# Side-chain changes in an antibody Fv designed against a GIY-YIG nuclease family protein

The target was a GIY-YIG nuclease family protein from Bacteroidota, and the sequence used may represent a single domain of it.

Target sequence: MEHYYVYIIQSEVDGSFYKGFTTDYLKRLAAHNAGLFTYTSRKIPWKLVYVEELPSTKEALQKEWM

The site comprised strand residues between Val6 and Lys19 and between Lys47 and Tyr50, the loop from Glu12 to Asp14, and the nearby Tyr39 and Lys43. The binder was an antibody Fv, numbered sequentially along each chain.

Starting design: VH: EVKLVESGGGLVKPGGSLKLSCAASGFDLDEYRMSWVRQTADKRLEWVASIIFDIFIYYSGSVKGRFTISRDIARNILYLQMSSLRSEDTAMYYCARITAGLIAEHYWGQGTLVTVSA VL: DVVVTQTPLSLPVSLGDQASISCRSSQSVDPSNINNTLEWYLQKPGQSPKLLIYKASNRASGVPDRFSGSGSGTDFTLKISRVEAEDLGVYYCFQQNLTQFTFGGGTKLEIK

Predicted structure:
């Protein structure tokens, strides 16, 4: 069974936040810091400040939308 | 550019309720921690509440259970619902975007006055 | 909870004097960590507070170089090398972490 996580990262540049979900939050953080996402690339570096494992894919989509 | 404008303050009796609003422009509320900070007549500053997304919400102990911070992302408005008001809640209430980092930019509104008096 | 103690509460000066304000945190501060940092604000009469110093020692945009911040651990200091009339007001030290903000009691800088 694949596990889903809500993660929150914070920019070291201006303290702003980004929330997402993924099955591999360490790999996703590395991708943000590698500039692979336009939205977050202007505020590199990012640090992980929160992770929560979700009980299902349906709940992951609902939390991300929230 | 960045602007924060508070409204909704006024005179209220103890035990009453009041809802403060903060209209934000020049940035997206959904990207930053947003906070309410109040200043009493003796000039002490007190943090009241902060919100990061709609699920990470923090309150000072003095207001927990009585105040609710919330926001309307579509209208870019931050709210503070105050209930069970007491005389010690009398203060100028500021809406603030307080951040840290390599570039620390802090924005405060002009404040809205709440007076709790019999 | 973090407690921040600021001294003195009132600081009368003559224009041109050096002024020094002390801030002590009940818990160790790491200014380079944006979720455990220390800042200084100035509030002039009739205005909202304005950021003066961030990360303990960095001047905010537009802040004159006569303002300097220093310190580490639990003890921090703000200095003004030559006080000017525009510097009068109330100074606050401010500690922030991810969950809460803590302000010192304030120091009123005033002409004696």
């Amino acid at each position: 069974m694949e596990h889903y996580y809500v993660y929150i990262i914070q920019s070291e540049v201006d303290g702003s936040f980004y929330k997402g979900f993924t099955t591999d939050y360490l790999k996703r953080l590395a991708a943000h810091n590698a500039g692979l996402f336009t939205y977050t690339s202007r505020k590199i570096p990012w640090k992980l400040v929160y992770v929560e494992e979700l009980p299902s894919t349906k709940e992951a989509l609902q939390k991300e939308w929230m | 550019e960045v602007k924060l404008v508070e409204s909704g303050g006024g005179l209220v009796k103890p035990g009453g309720s009041l809802k403060l609003s903060c209209a934000a422009s020049g940035f997206d509320l959904d990207e930053y921690r947003m906070s309410w900070v109040r200043q009493t007549a003796d000039k002490r500053l007190e943090w009241v509440a902060s919100i990061i997304f709609d699920i990470f919400i923090y309150y000072s102990g003095s207001v927990k259970g009585r105040f609710t911070i919330s926001r309307d992302i579509a209208r870019n408005i931050l709210y503070l619902q105050m209930s069970s008001l007491r005389s010690e809640d009398t203060a100028m209430y500021y809406c603030a975007r307080i951040t840290a980092g390599l570039i620390a930019e802090h924005y405060w509104g002009q404040g809205t006055l709440v007076t709790v008096s019999a | 909870d973090v407690v921040v103690t600021q001294t003195p509460l009132s600081l009368p000066v003559s224009l041109g004097d050096q002024a020094s304000i002390s801030c002590r945190s009940s818990q160790s501060v790491d200014p380079s960590n944006i979720n455990n940092t220390l800042e200084w604000y100035l509030q002039k009469p009739g205005q909202s507070p304005k950021l003066l110093i961030y990360k303990a020692s960095n001047r905010a945009s537009g802040v004159p170089d006569r303002f300097s911040g220093s310190g580490s651990g639990t003890d921090f200091t703000l200095k003004i090398s030559r006080v000017e009339a525009e510097d009068l007001g109330v100074y606050y030290c401010f500690q922030q972490n991810l969950t809460q903000f803590t302000f010192g009691g304030g120091t009123k800088l005033e002409i004696k």

All structures and outcomes described here were computed, and none was tested experimentally. Each variant was compared with its parent, the best design up to that point.

## 1. Light-chain position 35

Isoleucine in place of light-chain Asn35 was disfavored by the calculation. In the parent, this CDR-L1 asparagine formed a hydrogen bond with target Gln10. The variant could not be placed reliably on the target, but an isoleucine side chain cannot hydrogen-bond, so loss of that polar pairing was a plausible cause. Asn35 was kept.

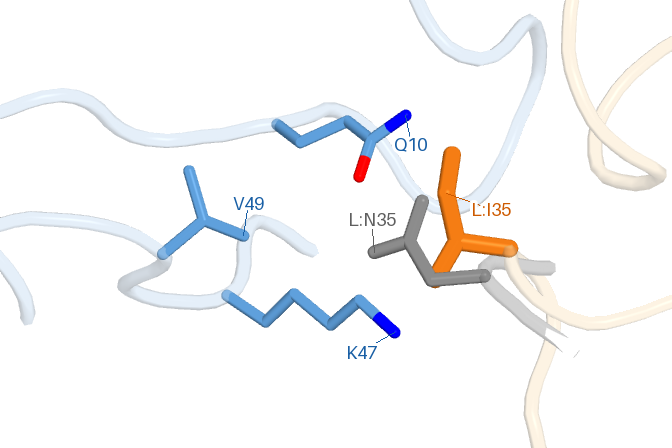
Isoleucine in place of light-chain Asn35, laid onto the parent's pose near target Gln10, Lys47 and Val49, with the old side chain gray, the new one orange and target residues blue. Only one of the repeated predictions is pictured each time, with dashes for its possible hydrogen bonds; some don't hold up in repeat predictions, and the text doesn't count them.

## 2. Heavy-chain position 100 and light-chain position 35

With glycine in place of both heavy-chain Ala100 and light-chain Asn35, the modelled interface deteriorated. Ala100, in CDR-H3, had made a backbone hydrogen bond with target Gly15, and Asn35 had paired with target Gln10. No dependable binding geometry emerged. Glycine removed the light-chain amide and may have loosened both loops, although the two effects could not be separated. Neither change was kept.

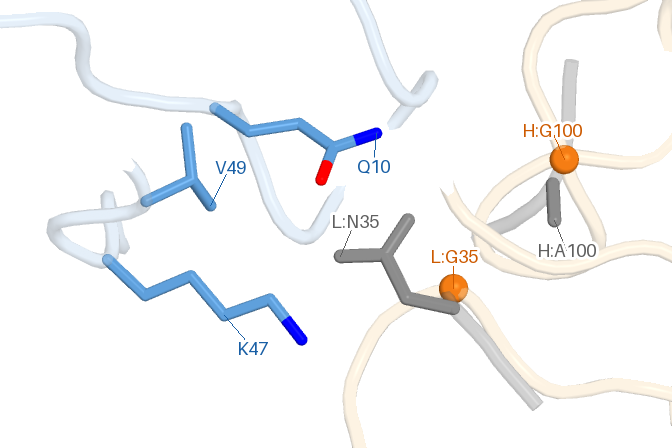
Glycine in place of heavy-chain Ala100 and light-chain Asn35, laid onto the parent's pose, with target Gln10, Lys47 and Val49.

## 3. Heavy-chain position 32

Arginine in place of heavy-chain Tyr32 left the modelled interface about as good as before. The CDR-H1 tyrosine had hydrogen-bonded to target Asp14 and Lys43 and rested against Ser16. Arginine kept the Ser16 contact, formed a salt bridge with Asp14 and hydrogen-bonded to the backbone of Asp14 and Gly15.

The Fv also shifted. Heavy-chain Glu31 gained a salt bridge with target Lys43, and heavy-chain Ile55 and Phe56 reached target Lys19 and Val6, respectively. However, heavy-chain Phe53 left target Ile8, and CDR-H3 lost its backbone bonds to target Gly15 and Glu12. Gains and losses apparently cancelled, and the parent was retained.

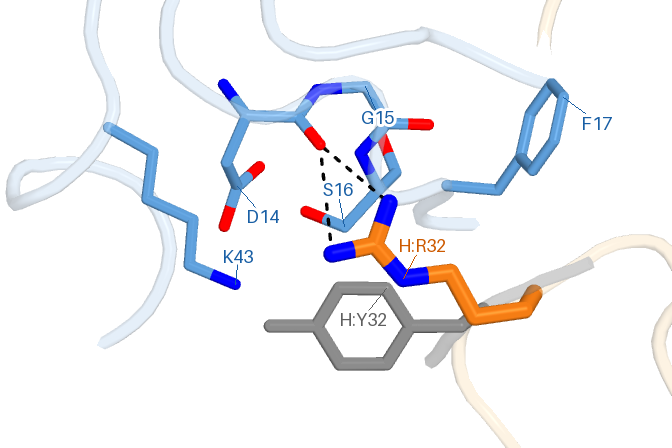
Arginine in place of heavy-chain Tyr32, with target Asp14, Gly15, Ser16, Phe17 and Lys43.

## 4. Heavy-chain position 102

Lysine in place of heavy-chain Leu102 was neither favored nor disfavored. The leucine's packing against target Val13 disappeared, but the backbone hydrogen bonds to target Glu12 and Val13 persisted. This CDR-H3 position therefore seemed to act mainly through its backbone. Leu102 remained.

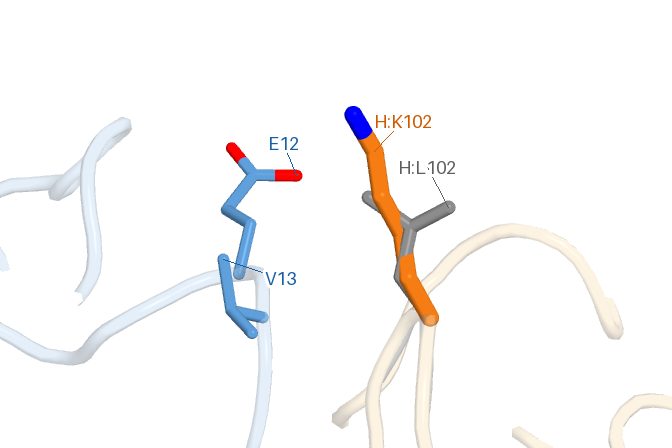
Lysine in place of heavy-chain Leu102, beside target Glu12 and Val13.

## 5. Heavy-chain position 32 and light-chain position 34

Asparagine in place of heavy-chain Tyr32, combined with arginine in place of light-chain Ile34, was strongly disfavored. The parent's tyrosine had engaged target Asp14, Ser16 and Lys43, while its isoleucine lay against target Gln10 and Lys47. The variant's placement was uncertain. Asparagine may have lacked the reach of tyrosine or arginine at position 32, and a positive charge at position 34 may have been repelled by Lys47. Neither explanation was isolated, and both changes were discarded.

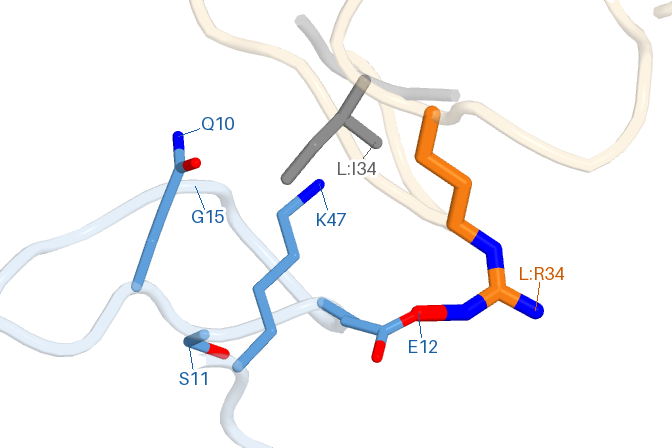
Arginine in place of light-chain Ile34, with target Gln10, Glu12 and Lys47 among the surrounding residues.

## 6. Heavy-chain position 55

Tyrosine in place of heavy-chain Ile55 made no appreciable difference. The CDR-H2 isoleucine had only grazed target Met66, whereas tyrosine packed against target Tyr50 and hydrogen-bonded to Glu52. Heavy-chain Glu31 also gained packing with target Tyr39. Why these additions brought no benefit was unclear, and the change was not adopted.

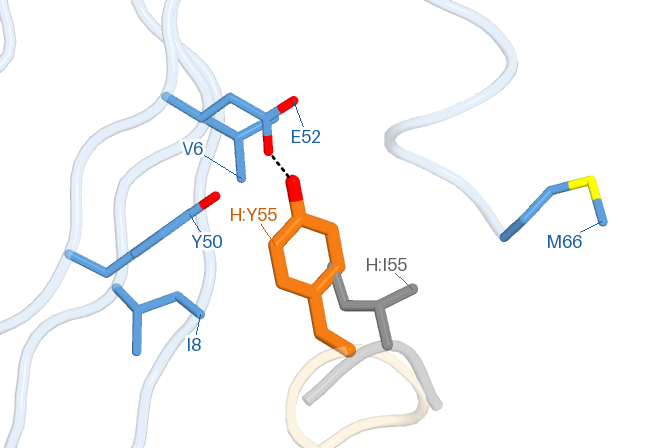
Tyrosine in place of heavy-chain Ile55, with target Val6, Ile8, Tyr50, Glu52 and Met66.

## 7. Heavy-chain position 100

The calculation was indifferent to asparagine in place of heavy-chain Ala100. The backbone bond to target Gly15 was lost, leaving the asparagine with no consistent partner on the target, and heavy-chain Tyr32 lost its hydrogen bond to target Lys43. Both bonds thus appeared dispensable in this setting. Ala100 was retained.

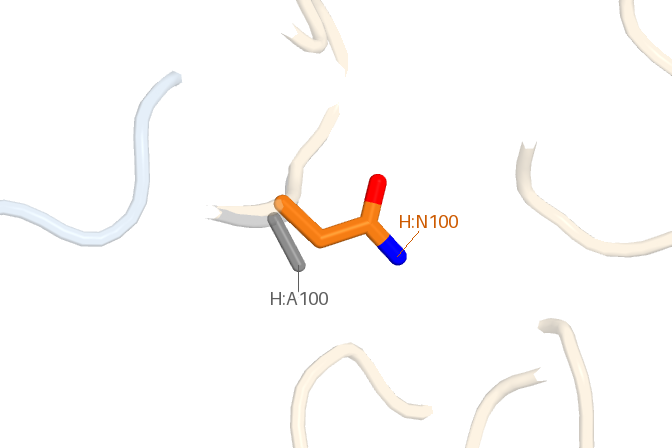
Asparagine in place of heavy-chain Ala100, with no target residue near enough to be drawn.

## 8. Heavy-chain positions 29 and 53

When phenylalanine in place of heavy-chain Leu29 was paired with lysine in place of heavy-chain Phe53, the modelled interface improved greatly. Position 29, in CDR-H1, made no lasting target contact with either residue. In CDR-H2, Lys53 packed against target Ile8, Phe17, Tyr18 and Lys19, just as the phenylalanine had, showing that a lysine's hydrocarbon stem could serve on this surface. Heavy-chain Glu31 gained a salt bridge with target Lys43.

These small differences did not readily explain so large a gain. Phe29 may have supported CDR-H1 from within, but neither change could be credited alone. This variant became the parent.

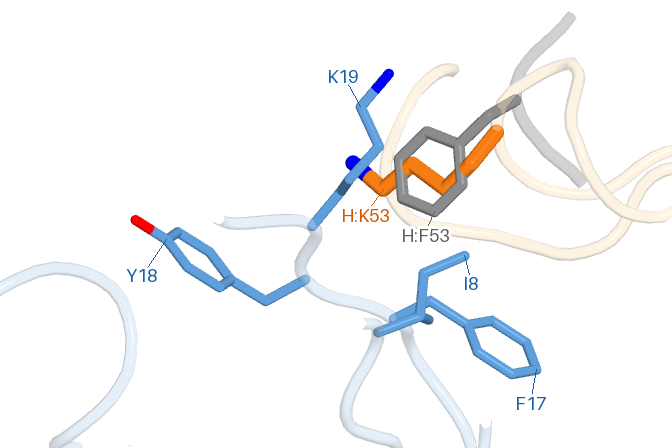
Lysine in place of heavy-chain Phe53, with target Ile8, Phe17, Tyr18 and Lys19.

## 9. Heavy-chain position 103 and light-chain position 35

Aspartate in place of heavy-chain Ile103, together with arginine in place of light-chain Asn35, made the modelled interface deteriorate sharply. The parent had a backbone bond from Ile103 to target Val13 and the Asn35 bond to target Gln10, but the variant had no well-defined pose. Aspartate may have been unwelcome near the acidic target Glu12 and Asp14, or arginine near target Lys47. The result matched the earlier setbacks on replacing Asn35, without proving that position responsible. Both changes were dropped.

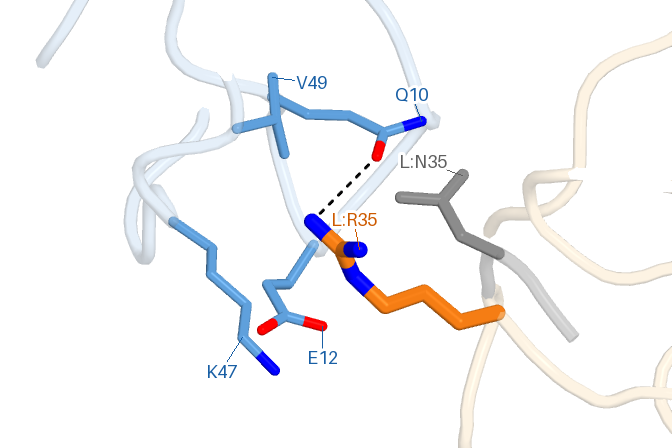
Arginine in place of light-chain Asn35, with target Gln10, Glu12, Lys47 and Val49.

## 10. Heavy-chain position 31

Tryptophan in place of heavy-chain Glu31 was heavily disfavored by the calculation. The glutamate had combined a backbone hydrogen bond to target Phe17 with a salt bridge to Lys43, and no reliable complex was predicted after its replacement. The bulky, uncharged indole could not supply the salt bridge and may have obstructed the close backbone approach. The parent was kept.

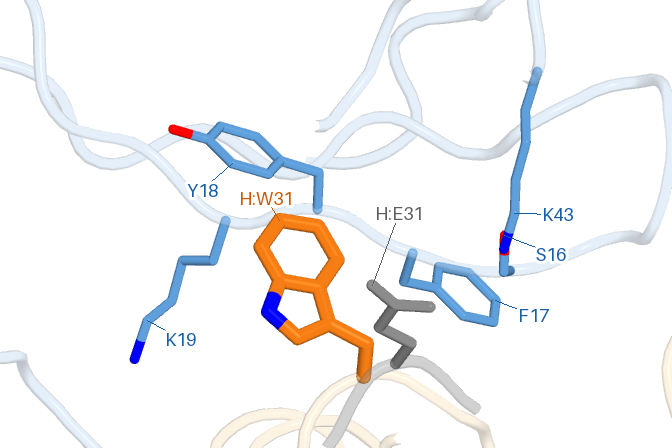
Tryptophan in place of heavy-chain Glu31, laid onto the parent's pose near target Ser16, Phe17, Tyr18, Lys19 and Lys43.

## 11. Heavy-chain position 55

With proline in place of heavy-chain Ile55, the modelled interface deteriorated markedly. In this parent, the isoleucine packed against target Ile8 and Tyr50, whereas proline met target Trp65 instead. Heavy-chain Leu102 lost its packing on target Val13, and light-chain Ile34 exchanged target Lys47 for Glu12. Since tyrosine had been tolerated here earlier, proline's short ring and restricted backbone probably altered how CDR-H2 met the strands. Ile55 was retained.

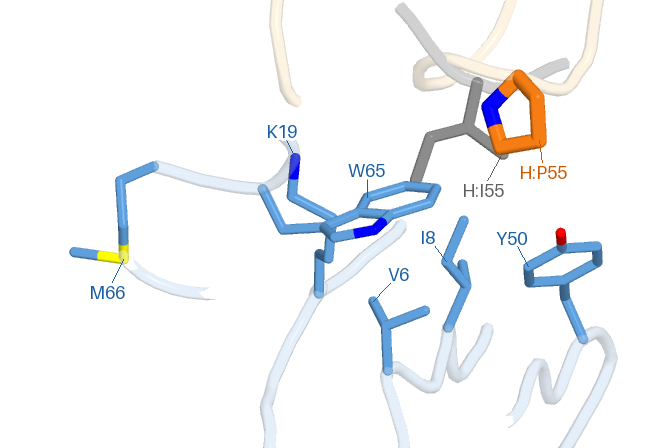
Proline in place of heavy-chain Ile55, with target Ile8, Tyr50 and Trp65 among the residues shown.

## 12. Heavy-chain position 103

Arginine in place of heavy-chain Ile103 left the outcome essentially unchanged. It preserved the backbone bond to target Val13 and added packing against that residue, while heavy-chain Leu102 lost its own. One side chain seemed simply to have taken over from its neighbor, and the change was not carried forward.

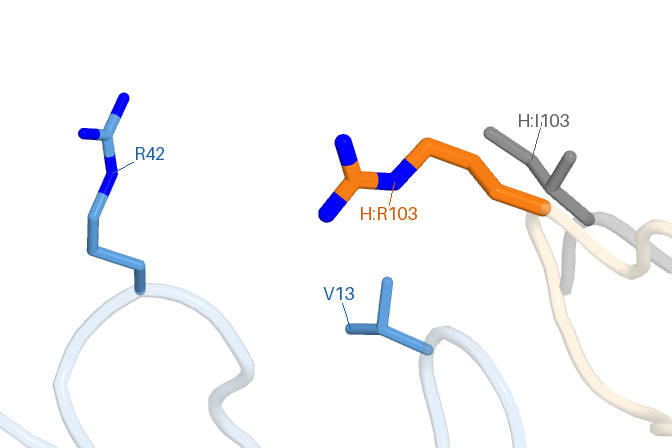
Arginine in place of heavy-chain Ile103, with target Val13 and Arg42.

## 13. Heavy-chain positions 99 and 103

Histidine in place of heavy-chain Thr99, alongside arginine in place of heavy-chain Ile103, was disfavored. The threonine had only brushed target Asp14 in this parent, whereas histidine packed against it and hydrogen-bonded to its backbone. Arg103 kept the backbone bond to target Val13, but heavy-chain Phe56 lost contact with target Val49. Because arginine alone had been neutral, the penalty probably came from histidine or from the combination, despite the closer contact with Asp14. Neither change was kept.

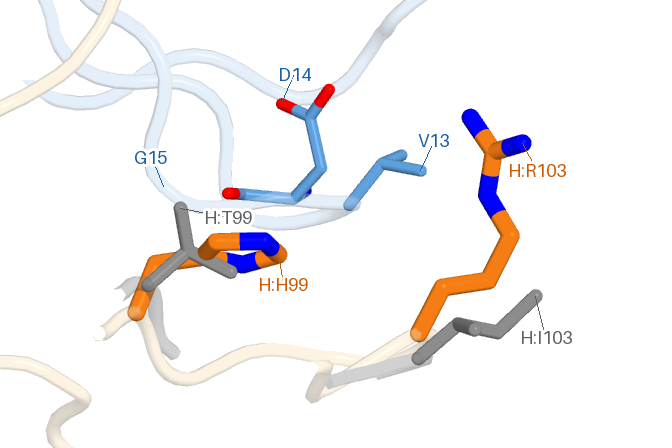
Histidine in place of heavy-chain Thr99 and arginine in place of heavy-chain Ile103, with target Val13, Asp14 and Gly15.

## 14. Heavy-chain position 100 and light-chain position 33

The calculation strongly disfavored leucine in place of heavy-chain Ala100 combined with tyrosine in place of light-chain Asn33. Ala100 had bonded to the backbone of target Gly15, and Asn33 had hydrogen-bonded to target Lys47. The variant's position on the target could not be established. Either larger side chain might have caused crowding, although the earlier tolerance of asparagine at position 100 argued against a simple size limit there. The parent stood.

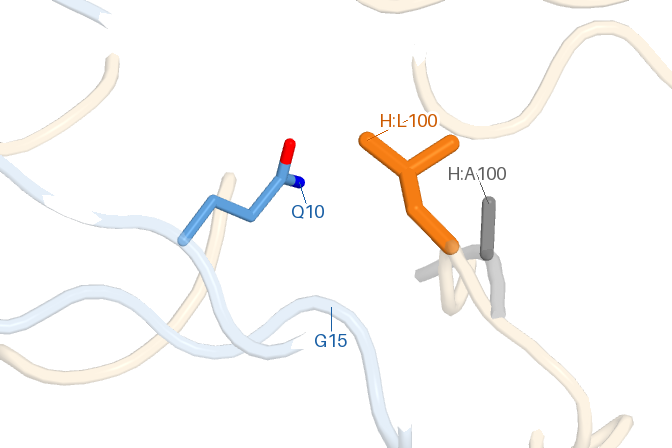
Leucine in place of heavy-chain Ala100, near target Gln10 and Gly15.

## 15. Heavy-chain position 31

Aspartate in place of heavy-chain Glu31 was favored by the calculation. The backbone bond to target Phe17 persisted, while the salt bridge to target Lys43 gave way to a hydrogen bond and packing with Tyr39. Heavy-chain Leu102 lost its packing against target Val13. The shorter acid appeared to fit well against Tyr39, and the salt bridge was evidently not essential. Taken with the tryptophan result, this suggested a preference for a compact polar side chain. The variant became the parent.

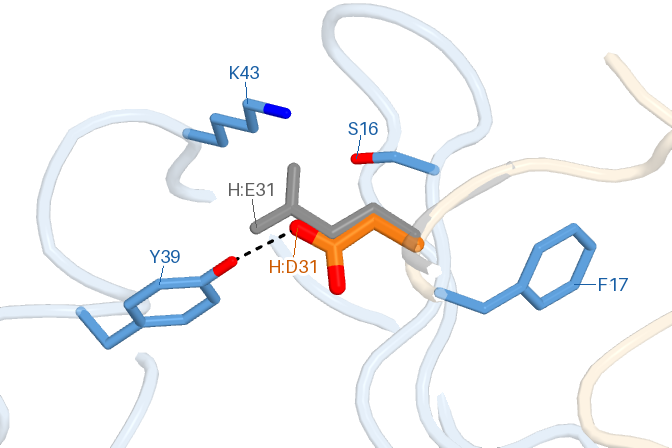
Aspartate in place of heavy-chain Glu31, with target Ser16, Phe17, Tyr39 and Lys43.

## 16. Light-chain position 96

Histidine in place of light-chain Gln96 had no clear effect. Neither residue at this CDR-L3 position made a persistent target contact. Heavy-chain Leu102 regained its packing against target Val13 without benefit, again suggesting that this contact mattered little. Gln96 was kept.

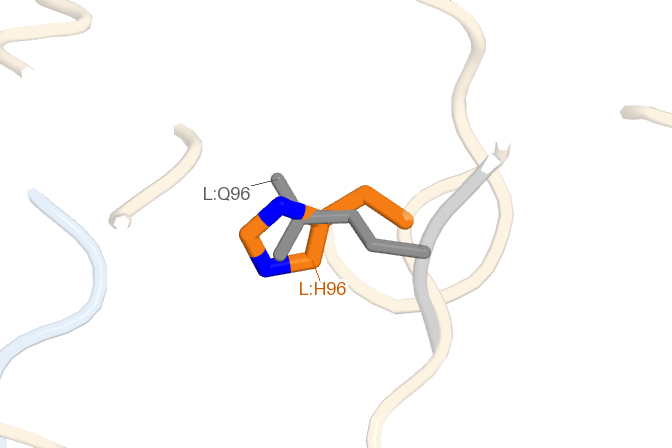
Histidine in place of light-chain Gln96, with no target residue within drawing range.

## 17. Heavy-chain positions 53 and 102

With phenylalanine in place of heavy-chain Lys53 and isoleucine in place of heavy-chain Leu102, the modelled interface deteriorated. The restored phenylalanine contacted the same target residues, Ile8, Phe17, Tyr18 and Lys19, and Ile102 kept the backbone bonds to target Glu12 and Val13. Heavy-chain Asp31, however, lost its packing against target Tyr39. The result was consistent with a preference for Lys53, but the β-branched isoleucine could also have strained CDR-H3. The parent was retained.

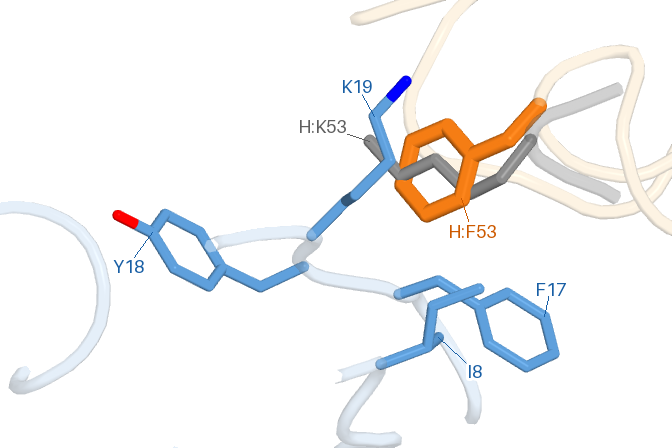
Phenylalanine in place of heavy-chain Lys53, with target Ile8, Phe17, Tyr18 and Lys19.

## 18. Heavy-chain position 56

Leucine in place of heavy-chain Phe56 improved the modelled interface. The CDR-H2 phenylalanine had lain against target Val49 and Tyr50, whereas leucine kept Tyr50 and reached Ile8 instead of Val49. The smaller, more flexible side chain probably fitted this hydrophobic strand surface more closely. The change was carried forward.

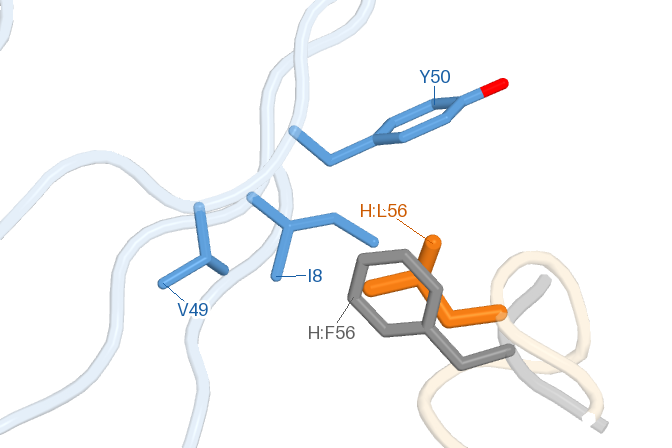
Leucine in place of heavy-chain Phe56, with target Ile8, Val49 and Tyr50.

## The resulting design

The best design overall was variant 18, which carried heavy-chain Phe29, Asp31, Lys53 and Leu56 with an unaltered light chain. The calculation favored it by a wide margin over the starting design and predicted its interface with confidence.

Final design: VH: EVKLVESGGGLVKPGGSLKLSCAASGFDFDDYRMSWVRQTADKRLEWVASIIKDILIYYSGSVKGRFTISRDIARNILYLQMSSLRSEDTAMYYCARITAGLIAEHYWGQGTLVTVSA VL: DVVVTQTPLSLPVSLGDQASISCRSSQSVDPSNINNTLEWYLQKPGQSPKLLIYKASNRASGVPDRFSGSGSGTDFTLKISRVEAEDLGVYYCFQQNLTQFTFGGGTKLEIK

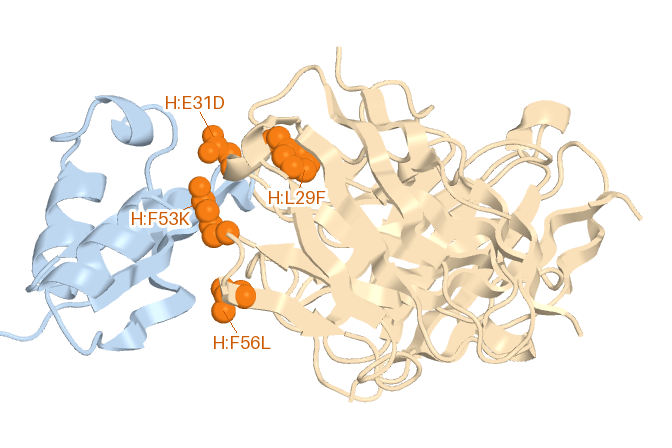
The whole final complex, with the target pale blue, the binder pale orange and side chains that differ from the start as orange spheres.

## What the predictions favored at this site

The predictions favored backbone pairing along the target's Glu12 to Phe17 segment, through heavy-chain positions 31, 100, 102 and 103. At position 31, a short acid facing target Tyr39 was preferred to glutamate, and tryptophan was strongly disfavored. Positions 100, 102 and 103 each tolerated a polar replacement without gain. Heavy-chain position 32 accepted tyrosine or arginine, both able to reach and hydrogen-bond to target Asp14.

On the strand surface formed by target Ile8, Phe17, Lys19 and Tyr50, the favored design presented aliphatic packing from heavy-chain Ile52, Lys53, Ile55 and Leu56, with light-chain Leu98 also covering Phe17. Leucine was preferred to phenylalanine at position 56, and proline was a residue to avoid at 55. Lys53 was favored together with heavy-chain Phe29, though their separate contributions remained unresolved.

Opposite target Gln10 and Lys47, the predictions favored keeping light-chain Asn33, Ile34 and Asn35, small amides flanking a hydrophobic residue. Every variant that altered them was disfavored, although only Asn35 was changed alone. Additional contacts, such as those of tyrosine at heavy-chain position 55 or histidine at 99, did not by themselves signal a better modelled interface.